The binder lies across a mixed surface of its target, a NUDIX hydrolase from Streptomyces. An exposed aromatic and aliphatic patch sits among strands, helices and loops, with acidic side chains around much of its edge and a few basic ones between them.

Target sequence: MVSARLNADNPSHPPPKQSWSQLVAEPVTPTIRTSAKAVVVHDGQVLLQRASWEGQDCYFLPGGGQNPGEPLDQTARREVHEETGLTVTVDRLLWLREYIGANHDHADTEAGTHRIEAIFHCTPEGDPGRLGGHAEDDVQTGLEWVDLEKVPGLNLLPHTLRRPIAALATGQPSSGYLGDVA

The greasy part of this surface includes the target's Trp20, Leu23, Val24, Trp53, Phe60, Val139 and Leu157. Around it lie the acids Glu79, Glu82, Glu83, Glu110, Asp137 and Asp138, and the bases Arg33, Lys37 and Arg115.

The binder is a minibinder of 63 residues folded into three helices. Both the structures and the binding outcomes described here are computed estimates; nothing has been measured in a laboratory.

Starting sequence: MEEFTPREFARALRKRLRKRGVSKEEAKAAAFFFRLMFHDRGRDVLSEEQLERVVEAVVERAQ

In this first parent sequence, the binder's helix 2 supplies most of the contact, with Phe32, Phe33, Phe34, Leu36 and Met37 on the greasy patch. Helix 1 brings arginines towards the target's acids, and helix 3 reaches Leu23, Trp53 and Glu54.

## Mutant 1: F32Y

The substitution F32Y changes one aromatic residue in the middle of the binder's helix 2. Predicted affinity increases, and Tyr32 joins the parent sequence. Phe32 packs against the target's Ala51, Val139 and Gln140. Tyr32 keeps all three, adds Thr141, and its side chain hydrogen-bonds to the backbone of Gly142. A likely reason is that the ring stays in its greasy setting while the new hydroxyl finds a polar partner. Elsewhere, the binder's Arg53 loses a hydrogen bond to the backbone of Ala25.

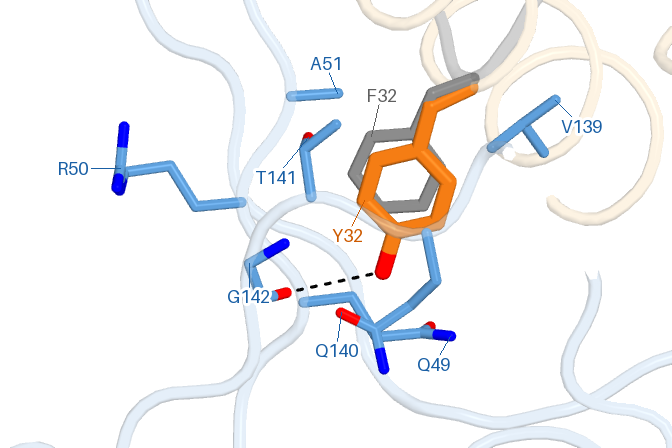
Close-up of F32Y, with the old side chain in gray, the new one in orange and the target's residues, including Ala51, Val139, Gln140, Thr141 and Gly142, in blue. Dashes in these pictures mark polar contacts in a single prediction; the text follows the consensus of the predictions, so the two can differ.

## Mutant 2: D40Y + Q50T

This mutant pairs D40Y, near the end of helix 2, with Q50T, at the start of helix 3. It comes out ahead in the prediction and becomes the parent sequence. Asp40 forms a salt bridge with the target's Lys37 and touches Phe60 and Leu157. Tyr40 gives up the charge pair, keeps both greasy contacts and adds Pro158. Gln50 hydrogen-bonds to the backbone of Val24 and Ala25; Thr50 still packs on Val24 but bonds to Glu26 instead. An aromatic ring plausibly suits the Phe60, Leu157 and Pro158 surface better than a small acid does, though the two substitutions are not separated.

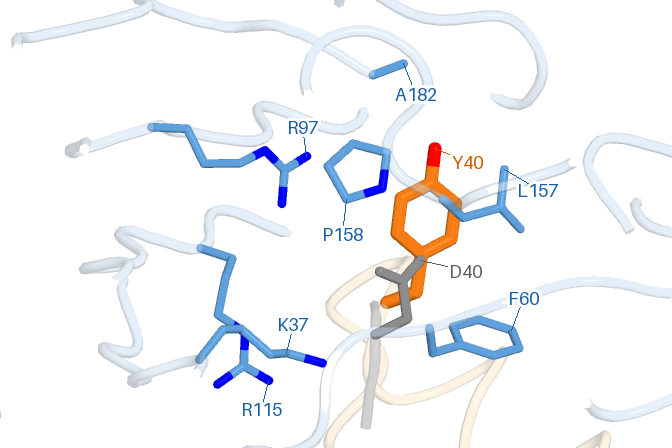
Close-up of D40Y, with the target's Lys37, Phe60, Leu157 and Pro158 among the residues drawn.

## Mutant 3: F33E + V45T

Here F33E, in helix 2, is combined with V45T, in the loop that follows. The mutant is less likely to bind, by the model, and the parent sequence stays as it was. Phe33 packs on the target's Ala51 and Trp53; Glu33 loses both and rests on Ser52. Residue 45 has only a marginal contact with Glu26, as valine or as threonine. The probable cause is the charged side chain replacing a greasy one beside Trp53, but V45T is not tested alone.

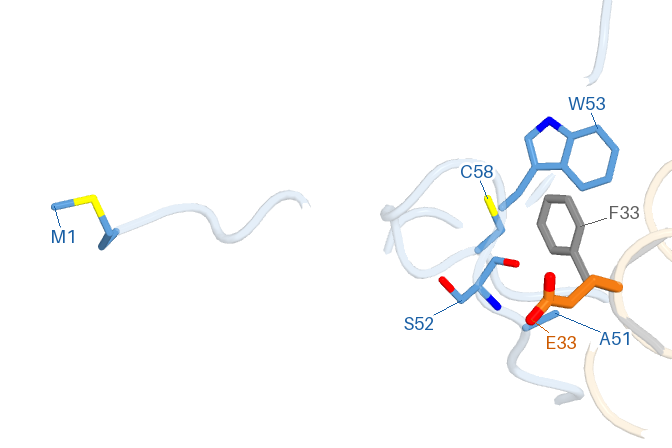
Close-up of F33E, with the target's Ala51, Ser52, Trp53 and Cys58 among the residues drawn.

## Mutant 4: F38Y

F38Y adds a hydroxyl to an aromatic side chain late in helix 2. Predicted affinity hardly moves, so Phe38 is kept. Phe38 packs on the target's Trp20 and Val24, and Tyr38 holds only Val24. Arg53 of the binder also loses its hydrogen bonds to the backbone of Leu23 and Ala25, while Met37 gains a contact with Cys58. On paper this looks like a net loss, and the contacts do not explain why the outcome is level.

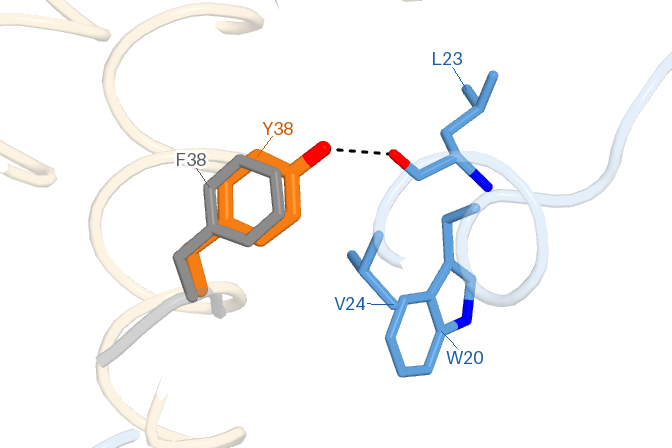
Close-up of F38Y, with the target's Trp20, Leu23 and Val24 drawn.

## Mutant 5: L36R + D44E

L36R puts a long basic residue into helix 2, and D44E lengthens an acid in the next loop. Predicted affinity falls, and neither substitution is carried forward. Leu36 packs on the target's Gln49 and Phe60. Arg36 stays on Phe60 and gains hydrogen bonds to Gln49 and to the backbone of Leu61. Asp44 forms salt bridges with Arg33 and Arg115, whereas Glu44 keeps only the one with Arg115. The lost charge pair may contribute, as may the charge placed beside Phe60; the pair of edits does not tell them apart.

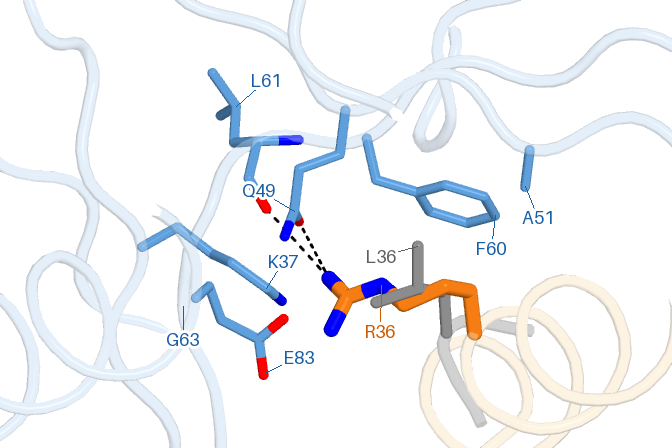
Close-up of L36R, with the target's Gln49, Phe60 and Leu61 among the residues drawn.

## Mutant 6: R7L + F38A

R7L removes a positive charge from helix 1, and F38A cuts back an aromatic residue in helix 2. The mutant falls far behind in the prediction, and the parent sequence stands. Arg7 forms salt bridges with three target acids, Glu79, Glu82 and Glu83; Leu7 has only a marginal contact with Val139. Phe38 packs on Trp20 and Val24, while Ala38 has no steady contact at all. Losing charge pairing and greasy contact together is a reasonable explanation, without showing which loss costs more.

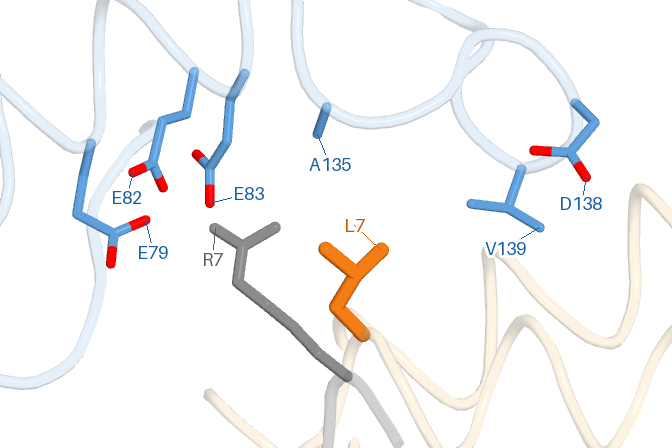
Close-up of R7L, with the target's Glu79, Glu82, Glu83 and Val139 among the residues drawn.

## Mutant 7: R14L + H39D + L46I + A57Y

Four substitutions arrive together: R14L in helix 1, H39D in helix 2, L46I in the loop and A57Y in helix 3. Predicted affinity rises, and all four enter the parent sequence. Arg14 makes only a marginal contact with the target's Asp137, whereas Leu14 packs on Val139. His39 touches Gly64; Asp39 forms salt bridges with Lys37 and Arg115. Ala57 reaches only Leu23, but Tyr57 packs on Trp20, Leu23, Trp53 and Glu54 and hydrogen-bonds to Glu54. Residue 46 stays marginal near Glu26. The new contacts match greasy with greasy and acid with base, which probably helps, but no single substitution can claim the gain.

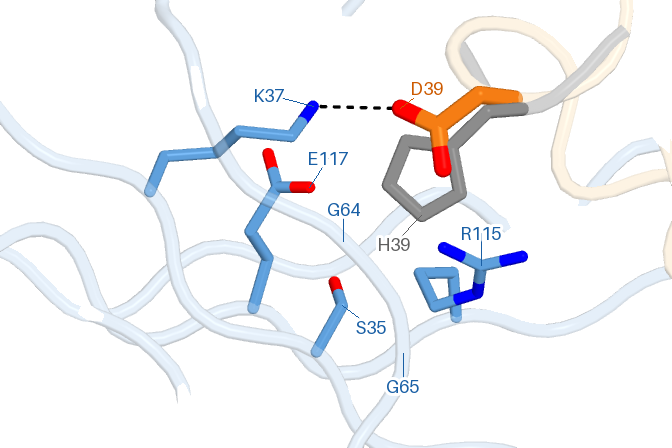
Close-up of H39D, with the target's Lys37, Gly64 and Arg115 among the residues drawn.

## Mutant 8: A10L + R41L

A10L enlarges a small residue in helix 1, and R41L removes a charge near the end of helix 2. This mutant comes out behind in the prediction, so both changes are dropped. Leu10 packs on the target's Val139, just as Ala10 does. Arg41 touches Trp20, His106 and Glu110, with a hydrogen bond to His106 and a salt bridge to Glu110; Leu41 keeps the Trp20 and His106 contacts but loses both polar ones. The missing charge pair may matter, although Lys28 and Ala31 of the binder also lose contacts.

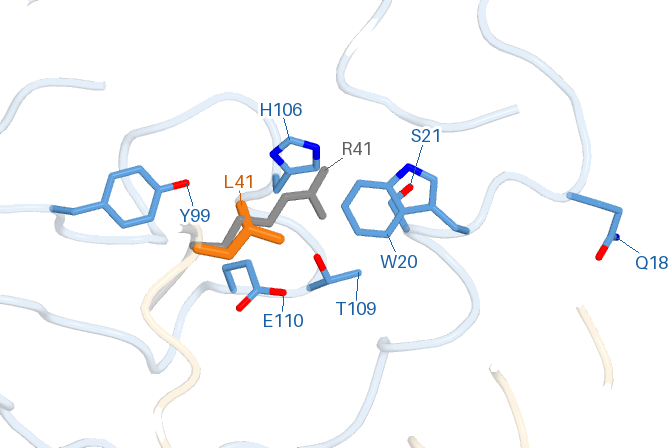
Close-up of R41L, with the target's Trp20, His106 and Glu110 among the residues drawn.

## Mutant 9: F33L

F33L exchanges an aromatic residue in helix 2 for a smaller aliphatic one. The model sees no real difference, and Phe33 remains in the parent sequence. Phe33 packs on the target's Trp20, Ala51 and Trp53. Leu33 gives up Trp20, keeps the other two and picks up Cys58. Both side chains are greasy, which may be enough here, even though the binder's Tyr32 loses its hydrogen bond to the backbone of Gly142.

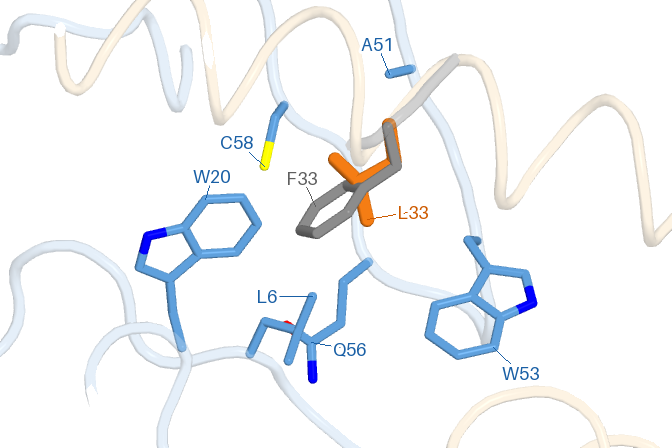
Close-up of F33L, with the target's Trp20, Ala51, Trp53 and Cys58 among the residues drawn.

## Mutant 10: R11N + E26M + F34L + R41S

This mutant carries R11N in helix 1, with E26M, F34L and R41S in helix 2. Predicted affinity is about level, and the parent sequence is retained. Asn11 loses Arg11's packing on the target's Asp137. Met26 loses Glu26's hydrogen bond to Trp53. Leu34 holds Trp20 and Trp53 and adds Val24. Ser41 loses Arg41's salt bridge but keeps a hydrogen bond to Glu110, and its backbone bonds to Thr113. Gains and losses may offset one another, so the result says little about any one position.

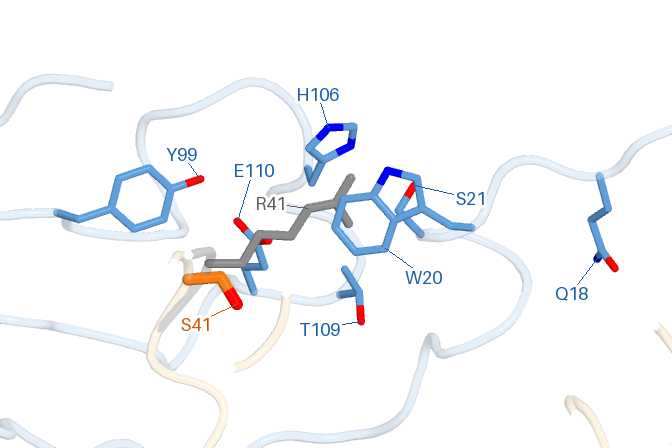
Close-up of R41S, with the target's Trp20, His106 and Glu110 among the residues drawn.

## Mutant 11: A10L + L36V + R41S + G42A

A10L sits in helix 1, L36V and R41S in helix 2, and G42A in the loop just after it. Predicted affinity drops sharply, and none of the four is kept. Leu10 has no steady contact this time, and Leu14 of the binder lets go of the target's Val139. Val36 keeps Phe60 but loses Gln49. Ser41 retains only a hydrogen bond to Glu110, while Ala42 gains packing on Tyr99 and Arg115. Weakened contact around Val139 is one plausible cause; R41S also appears in the level mutant before this one, so it is not an obvious culprit by itself.

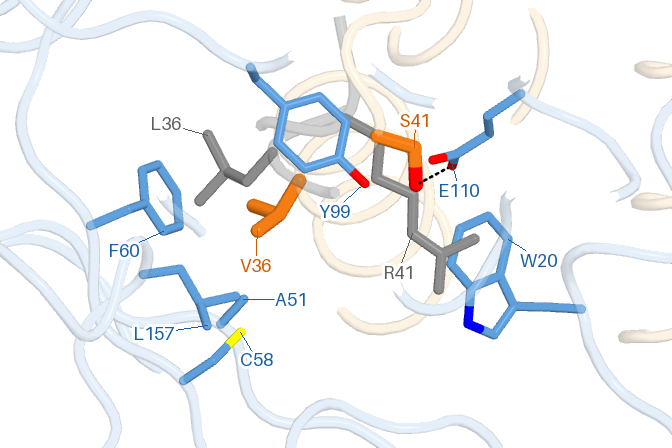
Close-up of R41S and L36V, with the target's Trp20, Phe60, Tyr99 and Glu110 among the residues drawn.

## Mutant 12: Y40Q + D44Y

Y40Q takes the ring off residue 40 in helix 2, and D44Y replaces an acid in the loop with an aromatic residue. The mutant is less likely to bind, by the model, and the parent sequence holds. Gln40 still touches the target's Phe60, Leu157 and Pro158, as Tyr40 does. Tyr44 packs on Arg33 but loses Asp44's salt bridges with Arg33 and Arg115. The clearest loss is that of charge pairing, though the less greasy residue 40 may also count.

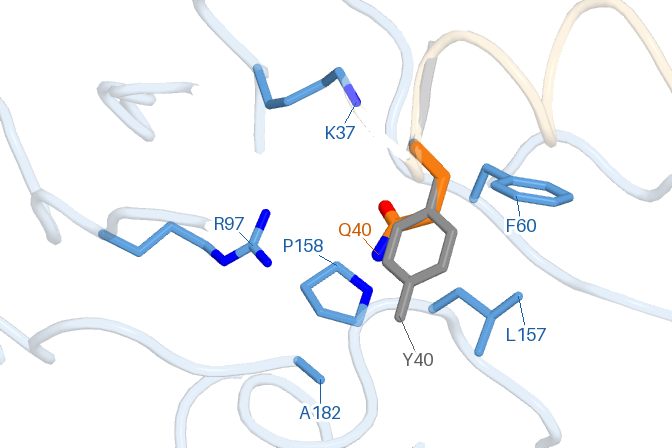
Close-up of Y40Q, with the target's Phe60, Leu157 and Pro158 among the residues drawn.

## Mutant 13: S47G

S47G strips the side chain from a loop residue just before helix 3. Predicted affinity stays about where it was, and Ser47 is kept. Ser47 bonds to the target's Glu26 through both its side chain and its backbone; Gly47 keeps the backbone bond alone. That surviving bond may be why so little changes.

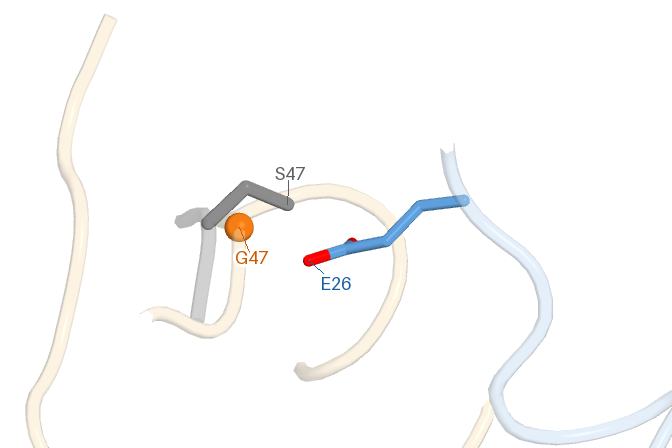
Close-up of S47G, with the target's Glu26 drawn.

## Mutant 14: A29V + R35E + L36E + V58T

Three substitutions fall in helix 2, A29V, R35E and L36E, and V58T lies in helix 3. Predicted affinity decreases, and the parent sequence is unchanged. Arg35 forms a salt bridge with the target's Asp138, which Glu35 cannot make. Glu36 keeps Phe60, loses Gln49 and sits near the like charge of Glu83. Val29 gains Ser52, while Thr58 loses Trp53. Adding negative charge beside target acids is a likely part of the problem, but the four changes are not separated.

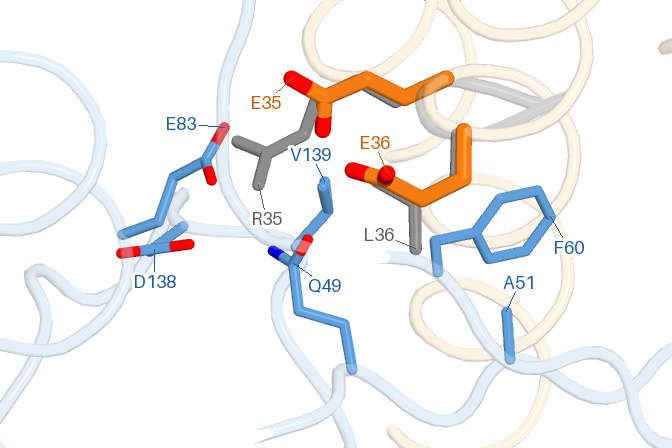
Close-up of L36E and R35E, with the target's Gln49, Phe60, Glu83 and Asp138 among the residues drawn.

## Mutant 15: R7Q + M37A + D39T + S47Y

R7Q changes helix 1, M37A and D39T change helix 2, and S47Y changes the loop. The mutant lands far behind in the prediction, and all four are set aside. Gln7 loses the salt bridges with the target's Glu79, Glu82 and Glu83, and Thr39 loses those with Lys37 and Arg115. Ala37 keeps Trp20 but not Leu157. Tyr47 packs on Glu26 without Ser47's hydrogen bonds. Two sites of charge pairing vanish at once, which probably weighs heavily, though the shares remain unknown.

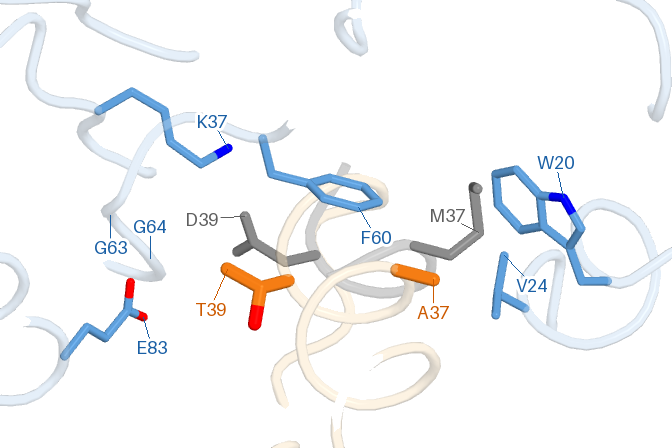
Close-up of M37A and D39T, with the target's Trp20, Lys37, Gly63 and Gly64 among the residues drawn.

## Mutant 16: I46T

I46T makes a loop residue more polar. Predicted affinity is essentially the same, and Ile46 stays. Either side chain has only a marginal contact with the target's Glu26, which fits the flat result. Tyr57 of the binder loses its contacts with Glu54, yet no clear penalty follows.

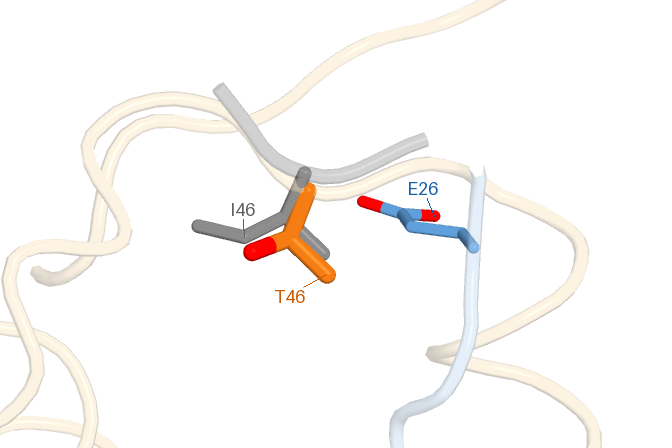
Close-up of I46T, with the target's Glu26 drawn.

## The best sequence

The best design overall is the parent sequence set by Mutant 7. It carries F32Y + D40Y + Q50T + R14L + H39D + L46I + A57Y, and its predicted affinity is far higher than that of the starting design.

Final sequence: MEEFTPREFARALLKRLRKRGVSKEEAKAAAYFFRLMFDYRGRDVISEETLERVVEYVVERAQ

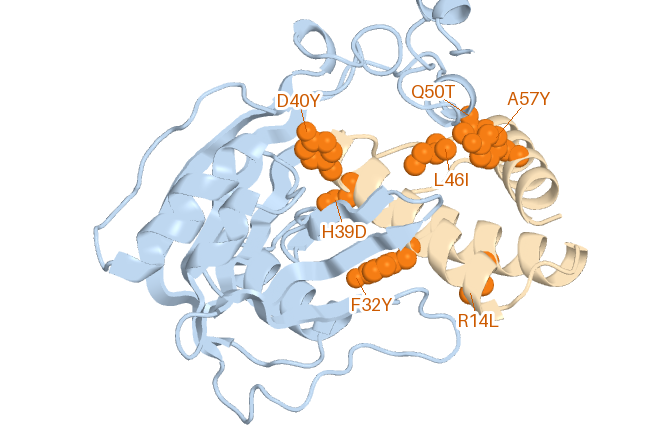
The whole final complex, with the target in pale blue, the binder in pale orange and the side chains that differ from the start shown as orange spheres.

## What this target wants from a binder

The predictions favor a greasy helix 2 facing the target's patch. Position 32 has the clearest lesson, because F32Y wins alone: an aromatic ring with a hydroxyl suits it. Position 33 accepts Phe or Leu, while Glu appears in a losing pair. Position 38 tolerates Phe or Tyr, and Ala appears only in a much weaker mutant. At position 36, Leu is the safest choice: Arg, Val and Glu all occur in losing combinations. Tyr40 and Tyr57 each arrive in winning groups, facing Phe60 and Trp53 respectively.

Around that patch, charges should oppose those of the target. Arg7 faces three glutamates, and both mutants that lose it fall far behind, each with other changes. Asp39 and Asp44 face Lys37, Arg33 and Arg115, and replacing either coincides with a loss. Arg35 pairs with Asp138, and its reversal to Glu also belongs to a losing group. Arg41 is less certain, since Ser there is level in one group and far worse in another.

The predictions advise against placing acids near the target's Glu83 and Asp138, a charge beside Trp53, or a larger residue at position 10, where Leu twice accompanies a loss. Positions 46 and 47 leave more freedom, as I46T and S47G each make little difference alone.